The target is a YigZ family protein from Lactiplantibacillus: MTNPYYTITQDTVFEQTIKKSRFIAHLYRISDEADAQTKIAAVRTANPKANHNCFAYMLGNDDHIQRMSDDGEPVGTAGSPILEVLKTNELHDVLAVVTRYFGGVKLGAGGLIRAYNGTPAEAIEVSGKVQRVLQARIAITLDYRNVDALAYYLQQNQLTTLDTDYGVQVTQLIAVTQSEVTSVQQAITNLLSGQVTFAEQGEQYTEIPVTRT

The starting design is a 74-residue minibinder: MDESDDEEDEKFMKRLFELLLKTLEKNGVVKFIILDKDGNEIFYGKFKDKENARENLKKAFDKYLKKMKEELKK

The predicted pose of the binder on its target:
């Protein structure tokens, strides 16, 4: 059973100026490392005169892949701050690319760290976060005479109907949070005096906005 | 801008180490990979452990910190 996890609400761009340098954060959802590299390359191609295109990304697979690059900034001053903000926000499946156009004023190591940490942090605030919650897809097969009772139960318990098939019997496909599957099936069985069958038909994610401070 | 931020840099790096350690402890594994500007892996560490993972991660991270300090002296 996969626990809920956090990601960004949407791909987002945020820019700020710090001591005449422009810092542009691009946030992306990513599906795999190839996707991340494609998006990094796109940012580089779109910003050919930028001094640096630093990045970090998190992939929430079994190995929890975490990659970063300083892209010519002093070691540890860009990629690590970007990675830190992704980890502090508990994000998975996210790439942050921070592009810098040098403005003629040096920031020093601490200034770089604050800029490369703060710029993507603001981008995350702009994007917002969502919690992805795993749901079971459950097919409920029942006789036509029981359809109204099931429909009332589903409505009263705010259970989402994904599809309904009208054949010899009625089959309703619903989404149920994984932790509630057993209790929901038991309740429906009791409601219909056992005149029901269930089949699991895969899984899906729903996304719930979160507010975090 | 200036080197008076050294204490802040150390606090930051300590916080990042603790976050990496939490990932290892929660998932039993962490991968920590550093790329150069051309995309080549200049460091690759996969820490999947039962007994010595904290010490091994600390050794790798201390090596990274040493490299960072040498770069910042320039």
């Amino acid at each position: 059973m996969t626990n809920p996890y956090y990601t960004i609400t949407q791909d987002t761009v945020f820019e700020q100026t710090i001591k005449k340098s422009r810092f542009i954060a691009h946030l992306y959802r990513i599906s795999d490392e190839a996707d991340a590299q494609t998006k990094i390359a796109a940012v580089r191609t779109a910003n050919p005169k930028a001094n640096h295109n630093c990045f970090a990304y998190m992939l929430g697979n079994d190995d929890h892949i975490q990659r970063m690059s300083d892209d010519g900034e002093p070691v540890g001053t860009a990629g690590s701050p970007i990675l830190e903000v992704l980890k502090t926000n508990e994000l998975h499946d996210v790439l942050a690319v921070v592009t810098r156009y040098f403005g003629g004023v040096k920031l020093g190591a601490g200034g770089l760290i604050r800029a490369y940490n703060g710029t993507p942090a603001e981008a995350i605030e702009v994007s917002g976060k969502v919690q992805r919650v795993l749901q079971a897809r459950i097919a409920i097969t029942l006789d036509y005479r029981n359809v109204d009772a099931l429909a009332y139960y589903l409505q009263q318990n705010q259970l989402t109907t994904l599809d309904t098939d009208y054949g010899v019997q009625v089959t309703q496909l619903i989404a149920v949070t994984q932790s509630e599957v057993t209790s929901v099936q038991q309740a429906i069985t009791n409601l219909l005096s056992g005149q029901v069958t269930f089949a699991e038909q895969g899984e899906q994610y729903t996304e719930i906005p979160v507010t975090r401070t | 801008m200036d080197e008076s931020d050294d204490e802040e840099d150390e606090k930051f790096m300590k916080r990042l180490f603790e976050l990496l350690l939490k990932t290892l402890e929660k998932n039993g594994v962490v991968k920590f990979i550093i790329l150069d500007k051309d995309g080549n892996e200049i460091f690759y560490g996969k820490f999947k452990d039962k007994e010595n993972a904290r010490e091994n991660l600390k050794k790798a991270f201390d090596k990274y910190l040493k490299k960072m300090k040498e770069e910042l002296k320039k």

The site on the target has an exposed strand running through Gln66, Arg67 and Met68, a loop containing Pro74, Val75 and Gly76, and helical surfaces from Ser80 to Thr88 and from Ala109 to Arg114. The binder pairs its first strand with the target's strand, lays its first helix across the helical surfaces, and rests its second helix on the loop. All structures and outcomes here come from computational prediction, with no measurement of binding. Each variant is compared with the best design so far, called the reference, which is initially the starting design.

The first variant changes tyrosine 64 to glutamate in the binder's second helix. The tyrosine lies against target Val75 and hydrogen bonds to target Ser80. The substitution ranks worse and is not kept. The calculation cannot place this variant on the target with confidence, so there are no new contacts to interpret. One possibility is that a charged carboxylate is costly beside the nonpolar valine, where it would have to shed some of its water.

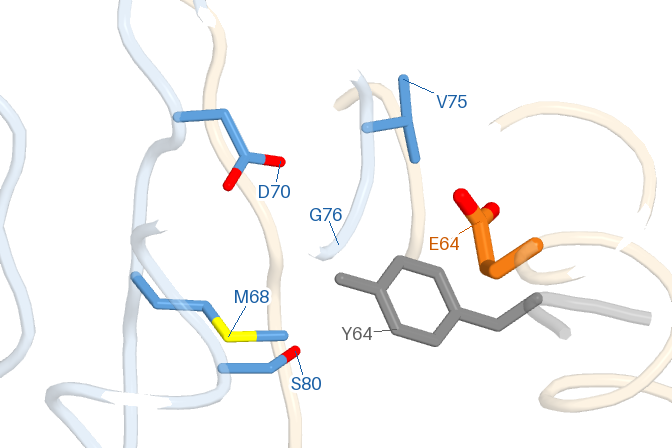
Tyrosine 64 to glutamate, with the old side chain in gray, the new one in orange, and target Met68, Asp70, Val75, Gly76 and Ser80 in blue. In every panel, a dashed line is a polar contact in that particular model; a bond that most other predictions lack is treated as absent in the text.

In the binder's first helix, the next variant takes leucine 19 to alanine. The leucine rests against target Glu84 and Lys87. This change is expected to reduce affinity, and the starting design remains the reference. Again, no reliable binding arrangement emerges. Glutamate and lysine have hydrocarbon stems beneath their charged tips, and alanine is probably too short to cover them as leucine does.

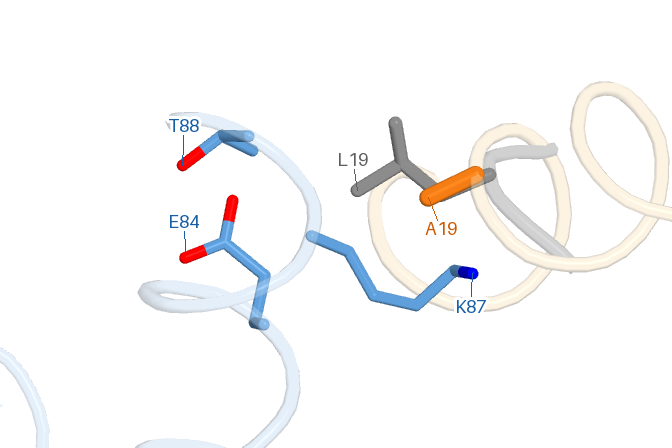
Leucine 19 to alanine, beside target Glu84, Lys87 and Thr88.

One position along, a substitution changes leucine 20 to phenylalanine. This leucine only grazes target Gln66 and Lys87. The result is a large predicted gain, and the variant becomes the reference. The ring settles against target Leu83 and Lys87, apparently filling space that leucine left open. Nearby, binder Asn27 moves from target His64 to a hydrogen bond with the backbone of target Asp62, and the backbone of binder Lys31 gains a hydrogen bond to target Gln66.

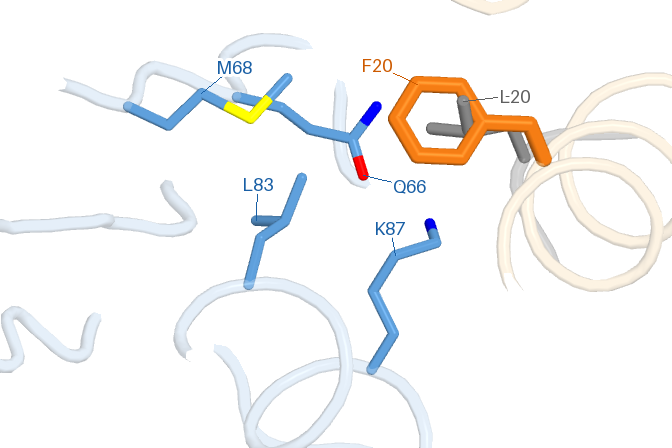
Leucine 20 to phenylalanine, among target Gln66, Met68, Leu83 and Lys87.

Near the start of the same helix, a variant changes aspartate 5 to threonine. In the new reference, the aspartate hydrogen bonds to the backbone of target Gly110. The calculation disfavors the substitution, so Asp5 stays. Threonine loses the bond and makes only glancing contact with target Ala109 and Gly110. These residues begin a helix, where backbone NH groups tend to be exposed, and a carboxylate is likely the better partner for them.

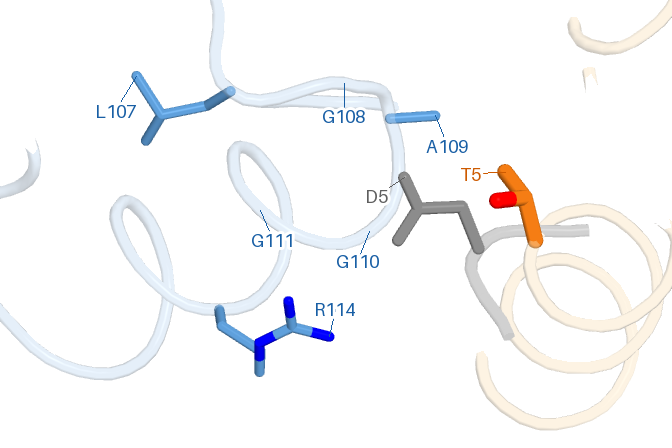
Aspartate 5 to threonine, near target Gly108, Ala109, Gly110 and Arg114.

A turn further on comes glutamate 8 to aspartate. The binder's glutamate lies over target Gly110 and forms a salt bridge with target Arg114. This variant ranks worse and is set aside. Aspartate keeps the salt bridge but gives up the contact with Gly110, while binder Leu16 picks up contact with target Ser80. Since the charge is unchanged, the likely difference is reach: glutamate's extra methylene lets it cover the glycine while meeting the arginine.

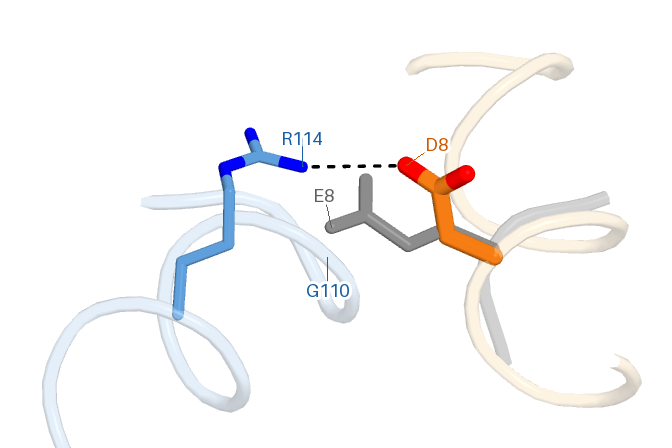
Glutamate 8 to aspartate, with target Gly110 and Arg114.

On the binder's first strand, the next substitution is isoleucine 33 to glutamate. The backbone here hydrogen bonds to the backbones of target Gln66 and Met68, and the side chain leans on target Arg67. The change is expected to enhance affinity, and it joins Phe20 in the reference. Glutamate preserves those contacts and adds a salt bridge with Arg67, which binder Leu35 now touches too. The benefit probably comes from matching the arginine's charge without disturbing the paired strands.

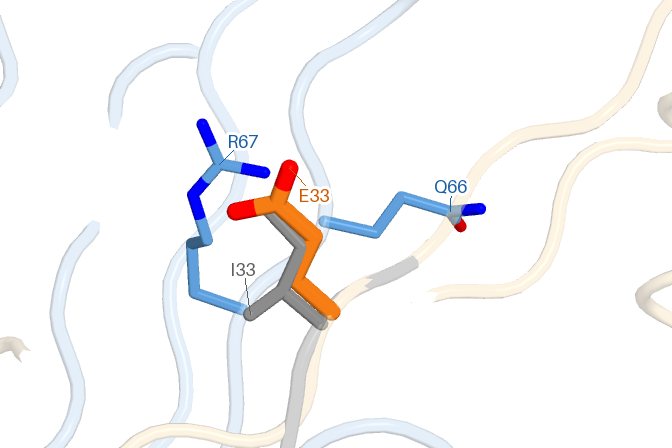
Isoleucine 33 to glutamate, across from target Gln66 and Arg67.

Back in the first helix, a variant takes aspartate 9 to alanine. The aspartate has only marginal contact with target Ile113. The calculation favors this variant, and Ala9 is carried forward. Alanine itself makes no consistent contact with the target. Elsewhere, binder Met68 reaches target Ile113, binder Leu35 leaves target Arg67, and binder Glu71 loses a hydrogen bond to the backbone of target Val75. These shifts offer no clear explanation. Removing a charge beside a hydrophobic residue may help, as may alanine's strong preference for helices.

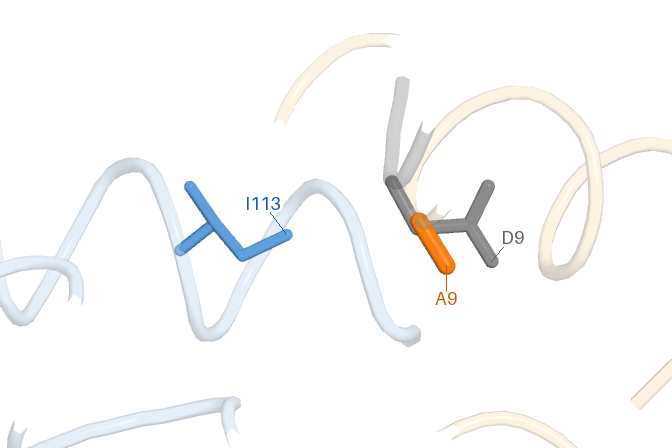
Aspartate 9 to alanine, near target Ile113.

Another variant changes tyrosine 64 to isoleucine. In the current reference, the binder's tyrosine covers target Val75 and Gly76 and hydrogen bonds to target Ser80. The substitution is predicted to be tolerated, ranking about the same, and the reference is unchanged. Isoleucine only skims the loop, and binder Met68 loses contact with target Ile113. Possibly in compensation, binder Asp5 gains contacts with target Gly108 and Gly110, and binder Lys37 forms a salt bridge with target Asp71. The tyrosine's hydrogen bond thus looks dispensable, suggesting that the earlier trouble with glutamate lay in its charge.

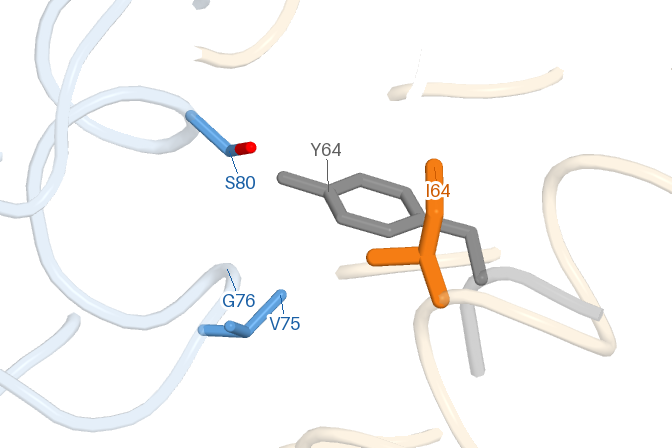
Tyrosine 64 to isoleucine, with target Val75, Gly76 and Ser80.

Toward the end of the binder's second helix, the next substitution is glutamate 71 to valine. The glutamate sits against target Pro74 and Val75. The outcome is a predicted loss, so glutamate is retained. Valine touches the same residues, but binder Met68 loses contact with target Val75 and Thr77, and binder Asp5 loses a hydrogen bond to the backbone of target Ala109. Valine branches close to the backbone and suits helices poorly, so it may alter how this helix sits.

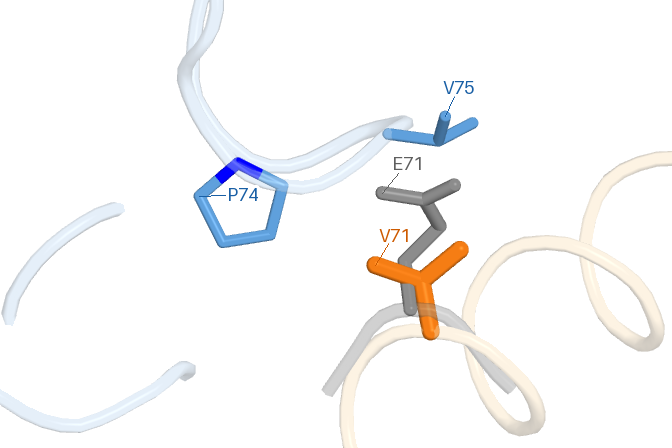
Glutamate 71 to valine, beside target Pro74 and Val75.

In the binder's first strand, a variant changes lysine 31 to arginine. The lysine uses its backbone to hydrogen bond to target Gln66. The ranking is essentially unchanged, and Lys31 stays. Arginine keeps that bond while bringing its positive charge close to target Arg67. Any repulsion seems to cost little, perhaps because water screens the charges.

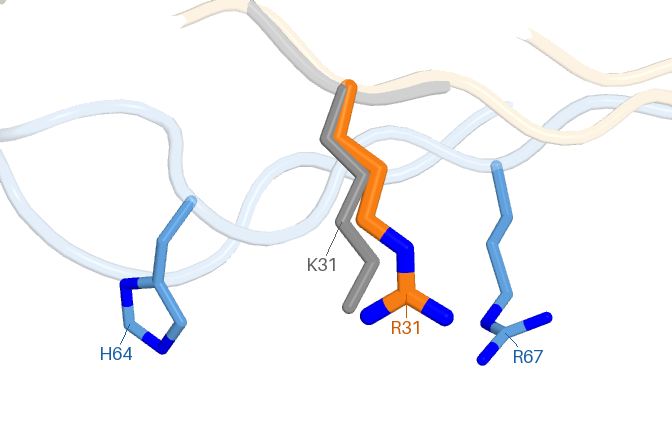
Lysine 31 to arginine, near target His64 and Arg67.

The same position, with its backbone bond to target Gln66, is next changed from lysine 31 to methionine. The calculation finds little to choose between them, and the reference stands. Methionine retains the bond and adds contacts with target His64 and Ile65, with no predicted benefit. The similar results for three long side chains suggest that this position contributes mainly through its backbone.

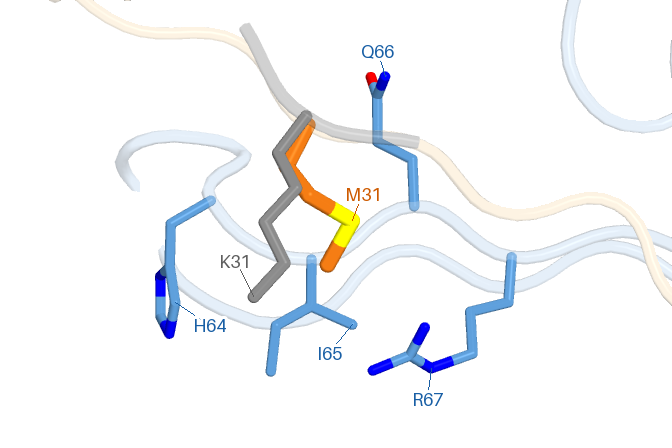
Lysine 31 to methionine, alongside target His64, Ile65, Gln66 and Arg67.

Returning to the second helix, a variant takes glutamate 71 to aspartate, shortening the side chain that rests on target Pro74 and Val75. It ranks level with the reference and is not adopted. Aspartate maintains both contacts and adds a hydrogen bond to the Val75 backbone. Aspartate is not a strong helix former either, so helix preference alone is unlikely to explain the valine result. An acidic group, or the absence of branching next to the backbone, may matter more.

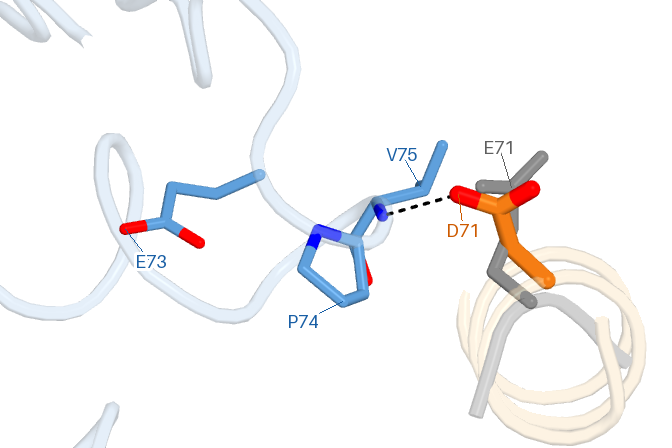
Glutamate 71 to aspartate, with target Glu73, Pro74 and Val75.

In the middle of the binder's first helix, the next substitution is phenylalanine 12 to tyrosine. The ring nestles among target Ser80, Pro81, Glu84 and Ile113. Adding the hydroxyl is expected to reduce affinity, so Phe12 remains. Tyrosine keeps those neighbors and even hydrogen bonds to the Ser80 backbone, while binder Met68 loses contact with target Thr77. The new bond may not repay the cost of taking a hydroxyl out of water and fitting it into a snug space.

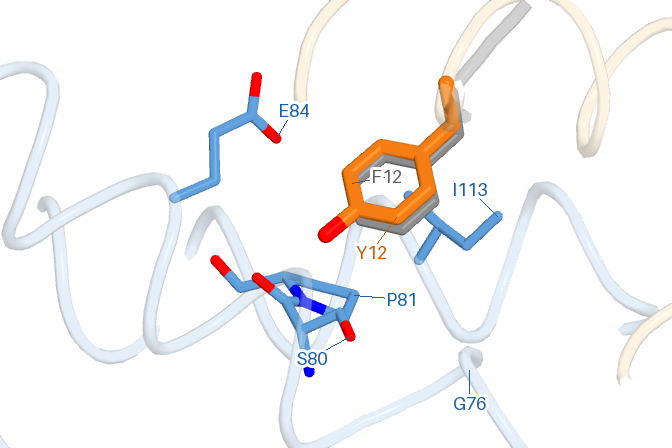
Phenylalanine 12 to tyrosine, among target Gly76, Ser80, Pro81, Glu84 and Ile113.

Another variant changes methionine 68 to tyrosine in the binder's second helix. The methionine stretches along target Val75, Gly76 and Thr77 and reaches target Ile113. This substitution is predicted to be severely damaging and is discarded. Tyrosine still touches the loop but misses Ile113. Other contacts disappear as well: binder Phe32 with the target's own Met68, binder Lys67 with target Val75, and binder Leu72 with target Pro74. Such scattered losses suggest that the bulky, rigid ring props the surfaces apart.

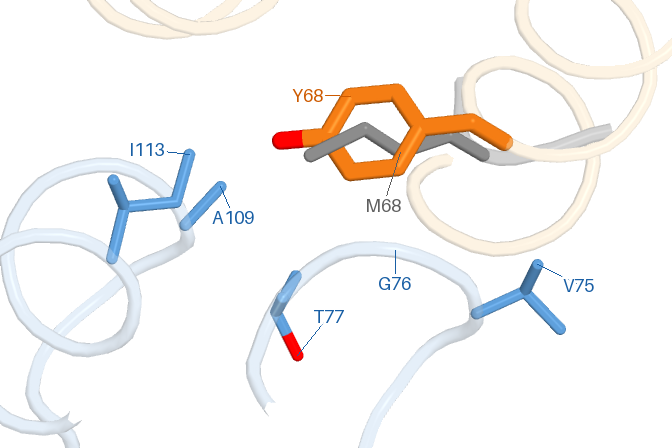
Methionine 68 to tyrosine, with target Val75, Gly76, Thr77, Ala109 and Ile113.

That same link between the target's loop and Ile113 is altered by changing methionine 68 to leucine. The variant ranks worse, and methionine stays. Leucine touches target Val75 and Gly76 but reaches neither Thr77 nor Ile113, although binder Asp5 gains a hydrogen bond to the backbone of target Gly110. Together, the two substitutions suggest that hydrophobicity is not enough here, and that the space suits a long, slender, flexible side chain.

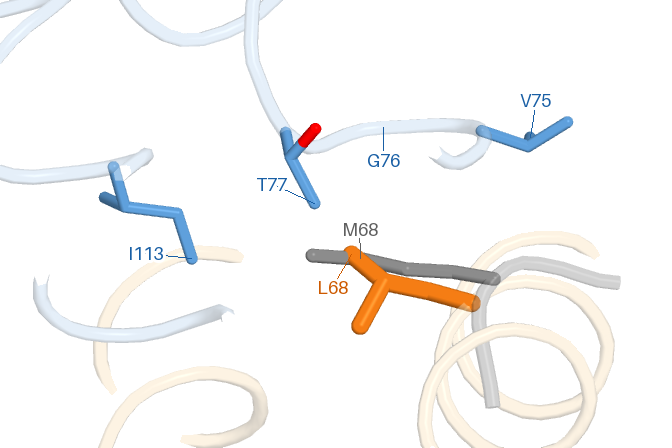
Methionine 68 to leucine, with target Val75, Gly76, Thr77 and Ile113.

In the loop after the binder's first strand, a variant takes aspartate 36 to glutamate. The aspartate just brushes target Ser69. The change is predicted to be neutral, leaving the reference as it is. Glutamate's contact with Ser69 is equally faint, while binder Leu35 gains contact with target Arg67 and binder Phe32 loses contact with target Met68. Side chain length probably matters little at so peripheral a position.

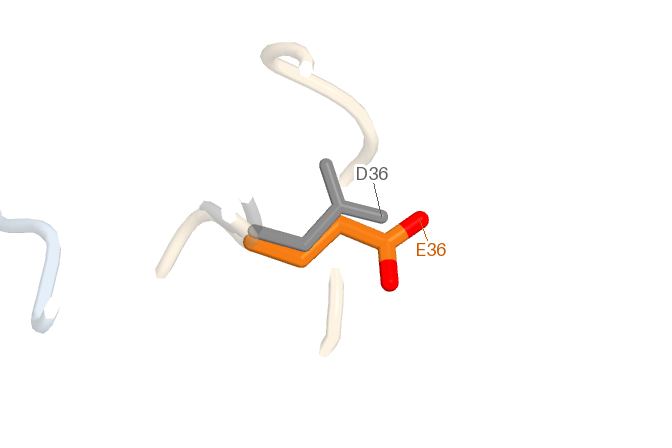
Aspartate 36 to glutamate, with no target residue close enough to be drawn.

The best design overall combines leucine 20 to phenylalanine, isoleucine 33 to glutamate and aspartate 9 to alanine. It ranks far better than the starting design, and its interface is predicted with confidence.

Its sequence is: MDESDDEEAEKFMKRLFELFLKTLEKNGVVKFEILDKDGNEIFYGKFKDKENARENLKKAFDKYLKKMKEELKK

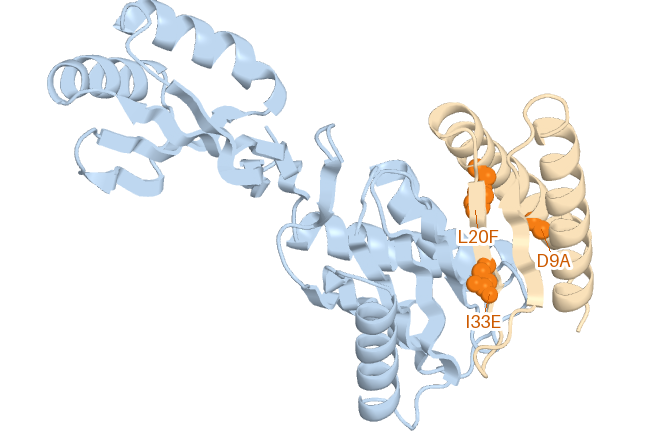
The final complex, with the target in pale blue, the binder in pale orange, and the side chains that differ from the start as orange spheres.

For this target, the predictions favor a binder that pairs a strand with target Gln66 to Met68 and places well-fitted hydrophobic side chains beside it. On the binder, that means phenylalanine at 20 against target Leu83 and Lys87, leucine at 19 over target Glu84 and Lys87, phenylalanine at 12 between the target's helices, and a flexible methionine at 68 spanning from the target's loop to Ile113. Acidic binder residues are favored where they have a partner within reach: Glu33 with target Arg67, Glu8 with target Arg114, and Asp5 with the backbone around target Ala109 and Gly110. Binder position 71 accepts either acid, position 9 does better with alanine than aspartate, and position 64 takes tyrosine or isoleucine, while 31 and 36 are indifferent to the substitutions tried.

The predictions argue most strongly against a bulky ring at binder position 68. They also disfavor leucine there, shorter side chains at 8 and 19, threonine at 5, a hydroxyl on the ring at 12, glutamate at 64 and valine at 71. An added hydrogen bond or contact does not by itself bring a predicted gain, so each side chain is best chosen for how its shape and charge suit the patch of target it faces.